The target is mitochondrial Rho GTPase 3 (MIRO3) from Arabidopsis thaliana.

Target sequence: RKVVQCFVFGPKNAGKSALLNQFIGRSYDDDSNNNNGSTDEHYAVNMVKEPGVISDTDKTLVLKEVRIKDDGFMLSKEALAACDVAIFIYDSSDEYSWNRAVDMLAEVATIAKDSGYVFPCLMVAAKTDLDPFPVAIQESTRVTQDIGIDAPIPISSKLGDVSNLFRKILTAAEN

Starting nanobody (VHH) sequence: QLQLQESGPGLVKPSETLSLTCTVSGGSISSGSYYWGWIRQPPGKGLEWIGSIWYSGRTYYNPSLKNRVTISVDTSKNQFSLKLSSVTAADTAVYYCAREGIFGDYFDYRGQGTLVTVSS

Structure prediction before any mutation:
């Protein structure tokens, strides 16, 4: 599989745009000529490379920020057919952000199950350089265990840990 | 065709509880994909989000109001409700019920609004 489609969900201000901006810091000039046709969607496209090695196993990762006017499940039902991995970003310092991300995951999982789609879901804890909301670790551990997904993947702009996230997305898509 | 209509008393005494109900027609509260919310606009000010509810009963509240607000849903009547306790004159506003998209973090339909005045 050469191209991996990763759908990016999460409430406003959780860090979706920052993640996409970090991913496209090296521009996607000639391969992005159809990104301007999306109405409410935001795309970022880049190659994910092994350090210092030329490899035909390098993959193109597409991050699609899903921003859909209320009918997103009607439009995103057909768009979900193209989804290889879904990630759900939340602000680790904000309990409201966490609860919204959990609700989004539950809804996407329900739609995928009812539509016969199978793709992995990952939780992403953003802004880990800030103090987490009270009980954040206990809640995230309990919820992710209950729904059968991995513990949230931490990211922080101050720690520069986004390359690990991209590799985990690609690994999830292969399984 | 979706319509939301607020109902409830327009006058509430200080320290009492403001109580409003939103009746939804032309669509189902329990269809998924949407939160159902309350917003208000004090005289001369912008809109303020009060809170939202998922049809299962899970609620999300504005932190500045969290201790005083309760939102509930009755899917069998296709209604959801707001209770705001211990009101003061600062709670005088036009109150709107509204539908909020789960993915868009915005309101696409709202009622006409009902003025609630907090006065002795």
């Amino acid at each position: 599989r050469k191209v991996v489609q990763c759908f990016v969900f999460g409430p406003k201000n959780a860090g979706k745009s920052a993640l996409l901006n970090q991913f496209i810091g090296r521009s996607y000039d000639d391969d992005s000529n159809n990104n301007n046709g999306s109405t409410d969607e935001h795309y970022a496209v880049n190659m994910v490379k092994e350090p210092g090695v030329i490899s035909d196993t390098d993959k193109t990762l597409v991050l699609k920020e899903v921003r859909i006017k209320d009918d997103g499940f009607m439009l995103s039902k057909e768009a979900l057919a193209a989804c290889d991995v879904a990630i759900f970003i939340y602000d680790s310092s904000d309990e409201y952000s966490w609860n919204r991300a959990v609700d989004m995951l539950a809804e996407v999982a329900t739609i995928a199950k009812d539509s016969g789609y199978v793709f992995p879901c990952l939780m992403v804890a953003a802004k880990t350089d800030l103090d987490p909301f009270p009980v954040a670790i206990q809640e995230s551990t309990r919820v992710t265990q209950d729904i059968g997904i991995d513990a949230p993947i931490p990211i922080s702009s101050k720690l520069g840990d986004v390359s690990n996230l991209f590799r985990k997305i690609l690994t999830a898509a292969e399984n | 065709q979706l319509q939301l209509q607020e109902s409830g008393p327009g006058l509430v005494k200080p320290s009492e509880t403001l109580s409003l109900t939103c009746t939804v027609s032309g669509g189902s509260i329990s269809s998924g994909s949407y939160y159902w919310g309350w917003i208000r606009q004090p005289p001369g000010k912008g809109l303020e989000w009060i809170g939202s509810i998922w049809y299962s009963g899970r609620t999300y509240y504005n932190p500045s109001l969290k201790n005083r607000v309760t939102i509930s849903v009755d899917t069998s009547k296709n209604q959801f409700s707001l209770k705001l306790s211990s009101v003061t004159a600062a709670d005088t506003a036009v109150y709107y019920c509204a539908r909020e998209g789960i993915f868009g973090d915005y309101f696409d339909y709202r009622g006409q609004g009902t003025l609630v005045t907090v006065s002795s």

All structures, and all verdicts on whether a mutation strengthens, weakens or maintains binding, are computed rather than measured.

## Candidate 1

The binder, numbered sequentially along its chain, receives S31E in CDR1 and S52R in CDR2. Neither serine has assignable contacts, because the starting design cannot be placed reliably on MIRO3. The pair is predicted to make no difference. Placement stays uncertain, and the starting sequence remains the working design.

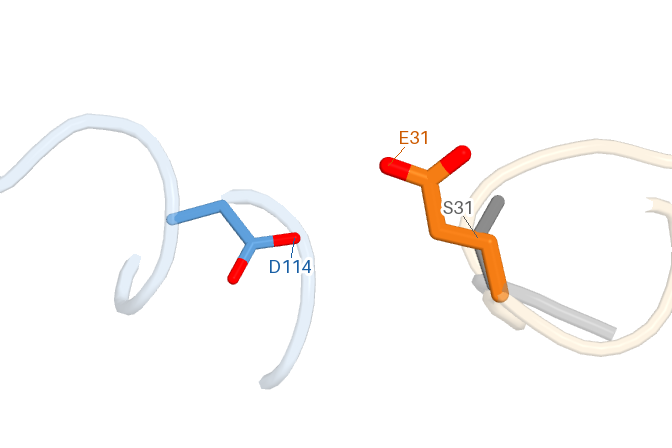
S31E near target Asp114, with the old binder overlaid on the new pose, the old side chain gray, the new one orange and target residues blue. The close-ups each come from a single predicted structure, whose polar contacts are dashed; the text counts only contacts that most of the models share.

## Candidate 2

Y35N removes a ring from CDR1 and I102W adds one to CDR3, both at positions without known partners. Predicted binding is just as poor, no clear pose emerges, and both mutations are dropped.

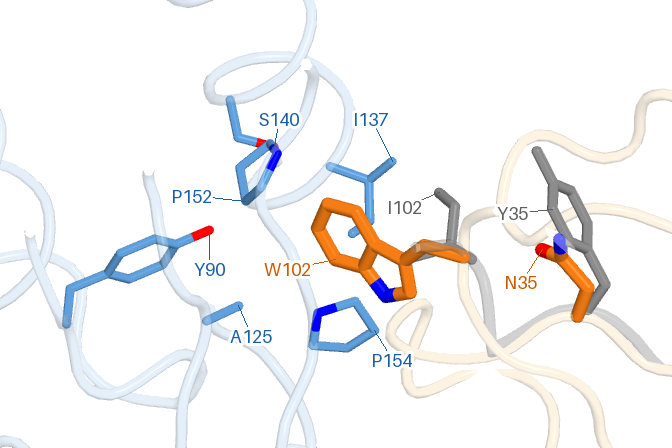
I102W and Y35N, overlaid on the new pose, with target Tyr90, Ile137, Pro152 and Pro154.

## Candidate 3

S33Y in CDR1 and E100W in CDR3 put aromatics in place of polar residues whose contacts are undefined. This is expected neither to help nor to hurt. The binder still lacks a dependable pose, and the working design stands.

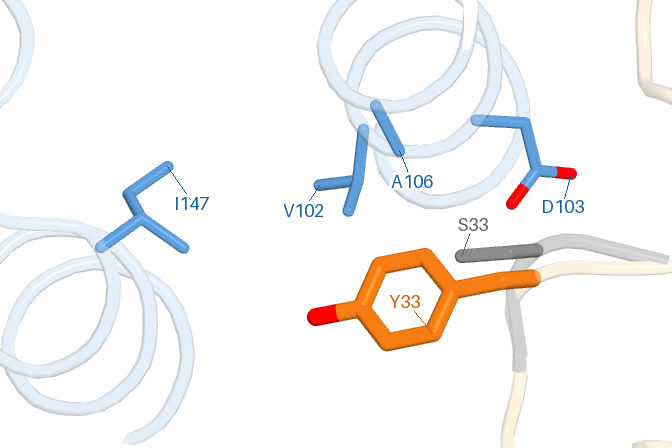
S33Y, overlaid on the new pose, with target Val102, Asp103, Ala106 and Ile147.

## Candidate 4

S52H in CDR2 accompanies the framework mutation N62R, again with no established contacts to lose. The combination is predicted to be advantageous and becomes the working design. Its pose remains unresolved, so contacts cannot explain the gain.

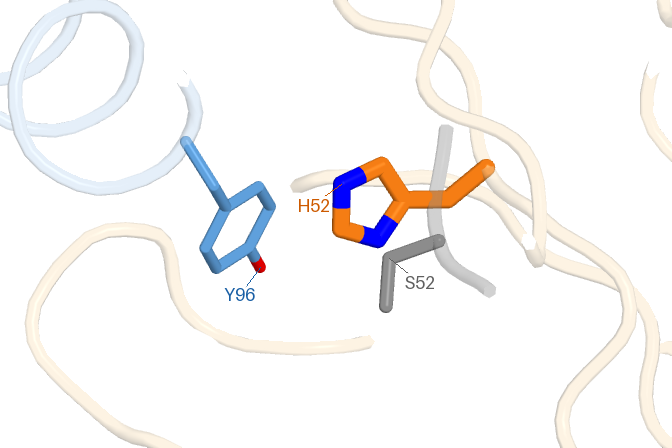
S52H beside target Tyr96.

## Candidate 5

S33M alone replaces a small CDR1 hydroxyl side chain, still without a known partner, with a longer hydrophobic one. It is expected to hurt, and Ser33 stays. There is no trustworthy structure to suggest why.

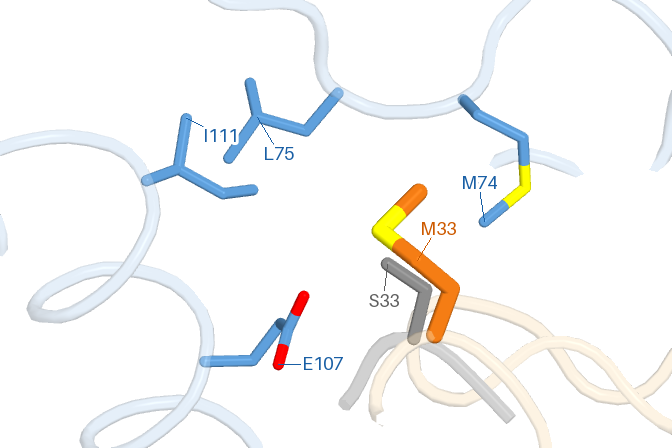
S33M with target Met74, Leu75, Glu107 and Ile111.

## Candidate 6

Y35E in CDR1 joins G104L and Y106K in CDR3, at positions whose contacts are unknown. The set is predicted to be damaging and is discarded. With placement still uncertain, the cause is unclear.

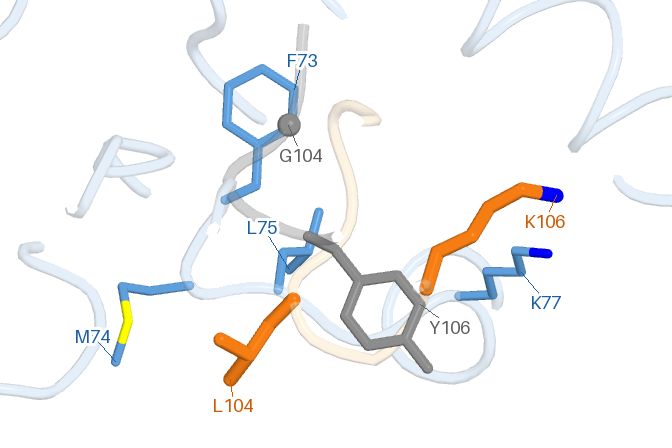
G104L and Y106K, overlaid on the new pose, with target Phe73, Met74, Leu75 and Lys77.

## Candidate 7

The framework receives the reversion R62N along with N67S, and CDR3 receives G101T. None of the outgoing residues has defined contacts. Together the mutations are expected to help, and they are carried forward.

A credible pose now appears, with binder Thr101 resting against Ile68 in a target loop. Neither framework position makes a lasting contact. Threonine may contribute packing and restrain CDR3 more than glycine does, although its effect is not isolated.

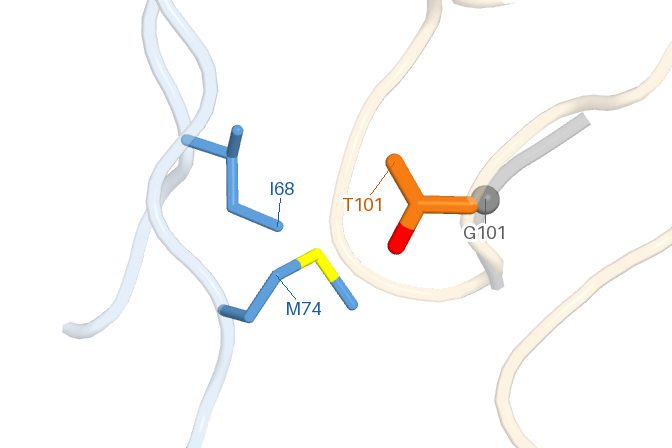
G101T with target Ile68 and Met74.

## Candidate 8

T101M lengthens the CDR3 side chain that lies against target Ile68. The mutation is predicted to be damaging, so Thr101 stays.

Methionine meets target Lys69 instead. Binder Trp49 and His52 gain packing on target Tyr96, but Tyr35 loses its hydrogen bond to target Arg100, and Ile102 and Phe103 part from target Glu107 and Ile68, respectively. Those losses may outweigh the gains.

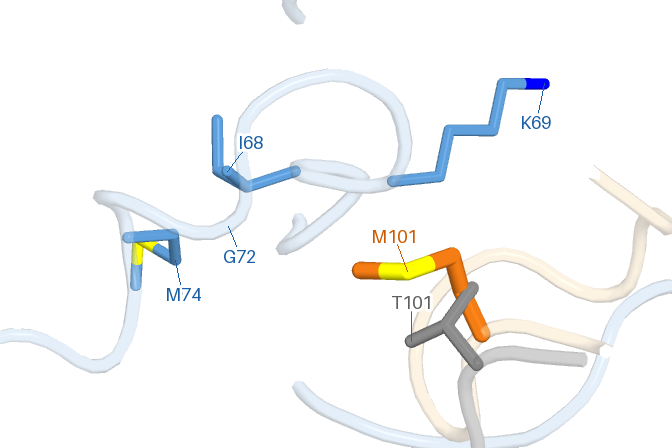
T101M with target Ile68, Lys69, Gly72 and Met74.

## Candidate 9

S30T and G32S in CDR1 come with T101G. Binder Ser30 has no stable partner, Gly32 grazes target Glu107, and Thr101 contacts target Ile68. The trio is expected to hurt and is set aside.

Ser32 hydrogen-bonds to target Glu107 and binder Glu100 gains a salt bridge to target Arg100, but Gly101 gives up the Ile68 contact. Lost packing or a looser CDR3 could be responsible, though the CDR1 mutations may share the blame.

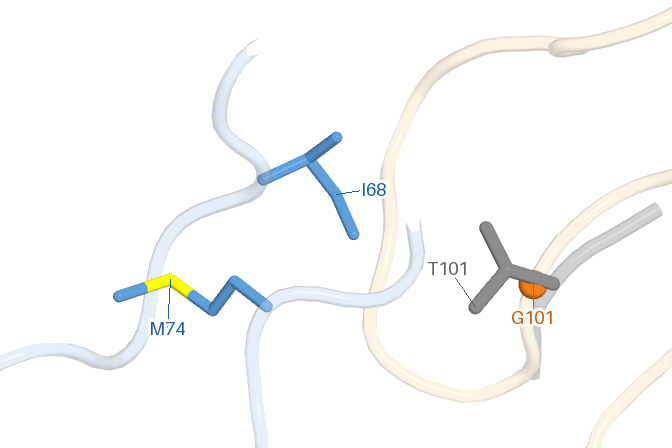
T101G with target Ile68 and Met74.

## Candidate 10

G104D and D105E alter neighboring CDR3 residues. The Gly104 backbone hydrogen-bonds to target Arg100, while Asp105 forms a salt bridge with that arginine and touches target Lys12. The pair is predicted to be advantageous and enters the working design.

Asp104 packs against target Ile68 and hydrogen-bonds to its backbone. Glu105 keeps the salt bridge, lies against target Pro11 and Lys12, and bonds to the Lys12 backbone. Binder Arg58 and Tyr106 also pick up target Asp103 and Asp70, respectively. Glutamate's extra reach plausibly links the target's loop and helix, but either mutation could drive the gain.

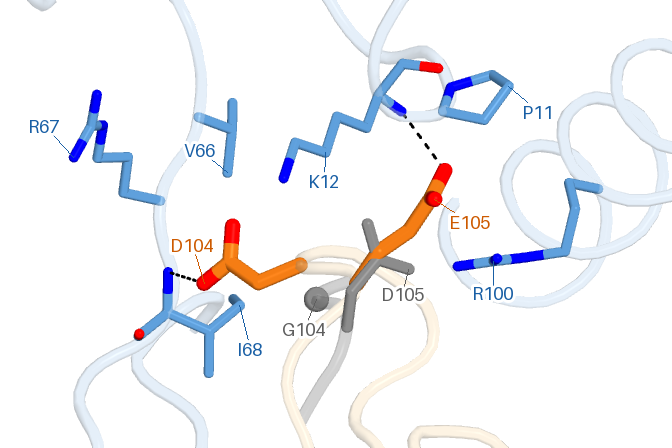
D105E and G104D with target Pro11, Lys12, Ile68 and Arg100.

## Candidate 11

CDR3 takes R99K, T101R and F103W. Arg99 has no regular partner, and Thr101 now only brushes target Ile68 and Arg100. Phe103 sits in a largely hydrophobic patch of target Phe9, Ile68, Phe73, Leu75, Met104, Glu107 and Val108. The combination is expected to hurt and is not kept.

Lys99 stays unengaged, Arg101 reaches target Gly72 and Met74, and Trp103 occupies the patch without Ile68 or Phe73. Binder Asp104 and Glu105 both lose their hydrogen bonds to the target backbone, which may account for the setback.

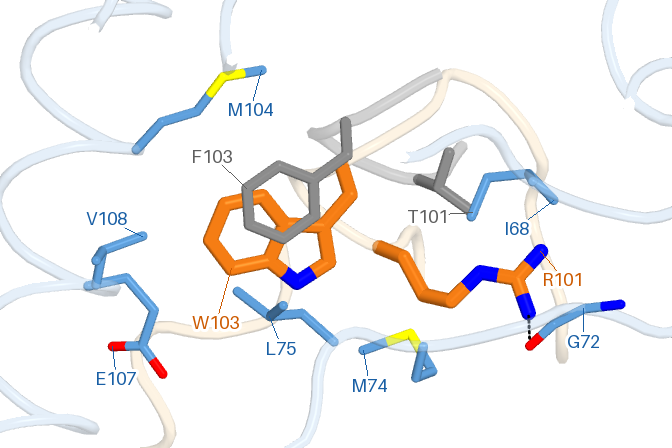
F103W and T101R with target Gly72, Met74, Leu75, Met104 and Val108.

## Candidate 12

S67N, T101R and E105D are combined. Framework Ser67 has no persistent contact, Thr101 is marginal, and Glu105 spans target Pro11, Lys12 and Arg100. The set is predicted to be tolerated, with no gain, so the working design is unchanged.

The shorter Asp105 retains only the salt bridge to target Arg100, while Arg101 packs against target Ile68 and Phe73 and CDR1 gains hydrogen bonds. Gains and losses appear to cancel.

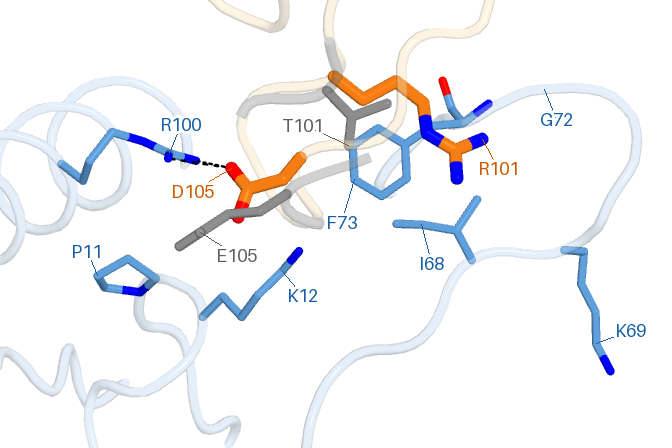
E105D and T101R with target Pro11, Lys12, Ile68, Phe73 and Arg100.

## Candidate 13

F103W enlarges the ring in the hydrophobic patch, and D104E extends the acid bonded to the backbone of target Ile68. These mutations are expected to help, and both are adopted.

Trp103 contacts target Phe9, Ile68, Leu75, Met104, Glu107 and Val108. Glu104 loses the backbone bond and only skims the surface, while binder Tyr34 gains a bond to the backbone of target Gly72. The indole may fill the patch better, although candidate 11 shows that it does not guarantee a predicted gain.

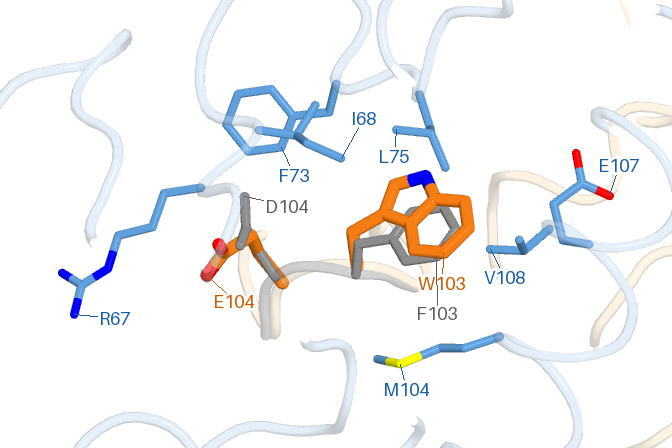
F103W and D104E with target Arg67, Ile68, Leu75, Met104 and Val108.

## Candidate 14

G32K and Y35D in CDR1 accompany Y60W in CDR2. Gly32 lightly touches target Glu107, and Tyr35 packs against and hydrogen-bonds to target Arg100 and Asp103. Tyr60 lies on target Tyr96 and Asn99, bonding to the Asn99 backbone and to Asp103. The set is predicted to be severely damaging and is rejected.

The binder can no longer be placed reliably. Removing both tyrosines probably dismantles a polar network on the target helix, and Asp35 may also repel target Asp103.

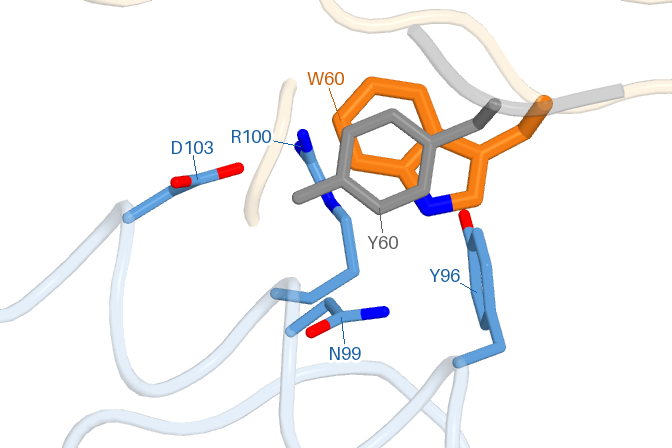
Y60W with target Tyr96, Asn99, Arg100 and Asp103.

## Candidate 15

G32S, S33K, Y34L, R58Y and E105W span all three CDRs. Gly32 borders target Glu107, Ser33 hydrogen-bonds to it, and Tyr34 engages target Gly72 and Met74. Binder Arg58 and Glu105 form salt bridges with target Asp103 and Arg100, respectively. This candidate is expected to hurt greatly, and the working design stands.

No convincing pose survives. Replacing both salt-bridging residues with bulky neutral rings is a plausible cause, though the CDR1 mutations cannot be excluded.

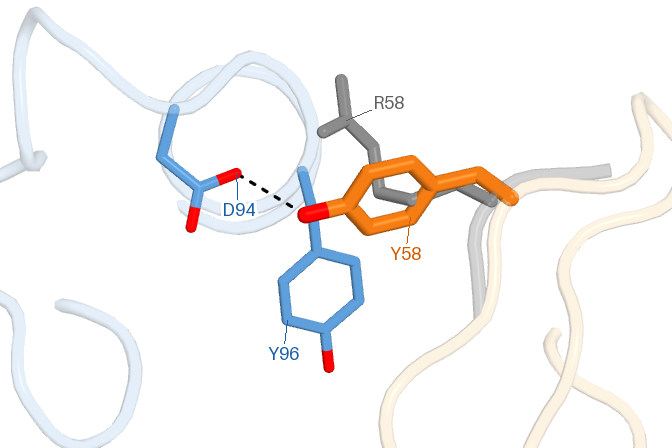
R58Y, overlaid on the new pose, with target Asp94 and Tyr96.

## Candidate 16

G37S in CDR1 and framework S67N join T101K, Y106E and Y109S in CDR3. Thr101 has a glancing contact with target Arg100, and the others have no consistent partner. The set is predicted to be slightly advantageous and is kept.

The pose shifts, and Lys101 forms a salt bridge with target Asp71, while the other new residues remain unengaged. Binder Trp49 and His52 settle against target Tyr96, and Trp54 against target Ala106, but binder Ser33, Tyr34 and Tyr60 lose hydrogen bonds. This trade may explain the small margin, and no single mutation can be credited.

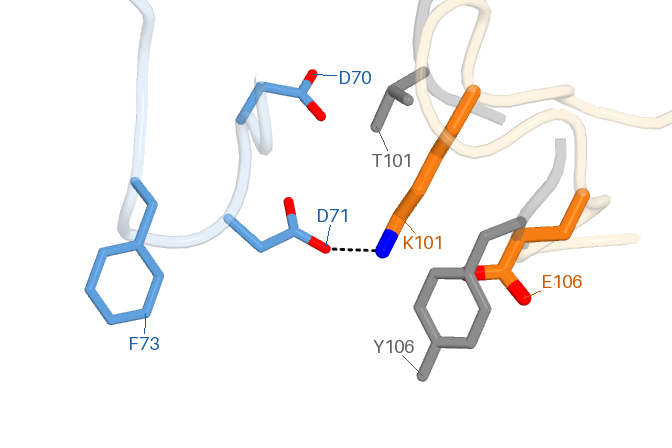
T101K and Y106E with target Asp70, Asp71 and Phe73.

## What the predictions favor

Candidate 16 is the best design overall. Its predicted binding is far better than that of the starting design, and its interface is modelled with moderate confidence. It carries G37S, S52H, G101K, F103W, G104E, D105E, Y106E and Y109S.

Final sequence: QLQLQESGPGLVKPSETLSLTCTVSGGSISSGSYYWSWIRQPPGKGLEWIGHIWYSGRTYYNPSLKNRVTISVDTSKNQFSLKLSSVTAADTAVYYCAREKIWEEEFDSRGQGTLVTVSS

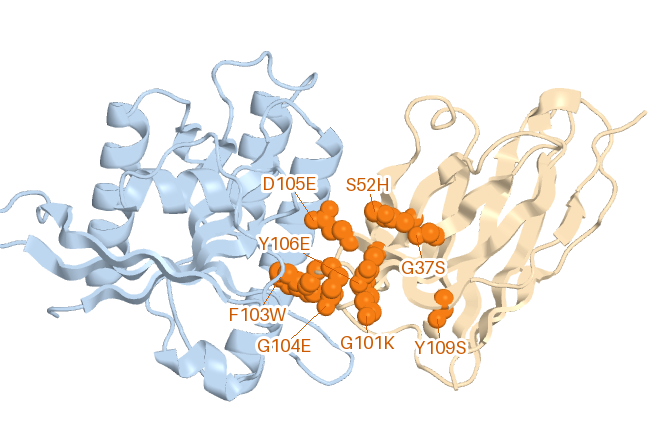
The final complex, with the target pale blue, the binder pale orange and side chains that differ from the start as orange spheres.

In CDR3, the predictions favor a large aromatic at binder position 103, set against target Phe9, Ile68, Met104 and Val108, with hydrophobic Ile102 beside it. Acids flank this core: binder Glu100 pairs with target Arg100, and Glu105 is long enough to reach target Pro11 and Lys12 as well. Binder Glu104 bonds to Lys12 through its own backbone. At position 101, lysine complements target Asp71, whereas methionine is expected to hurt.

Along the target helix, the favored design places binder Trp49, His52 and Tyr60 around target Tyr96, and Trp54 against target Ala106. Target Asp103 is met by a hydrogen bond from binder Tyr35 and the positive charge of Arg58.

The predictions argue most strongly against stripping out binder Tyr35 and Tyr60, or Arg58 and Glu105, although each pair was changed only alongside other mutations. They also caution against gaining a new contact at the cost of established CDR3 packing or hydrogen bonds to the target backbone.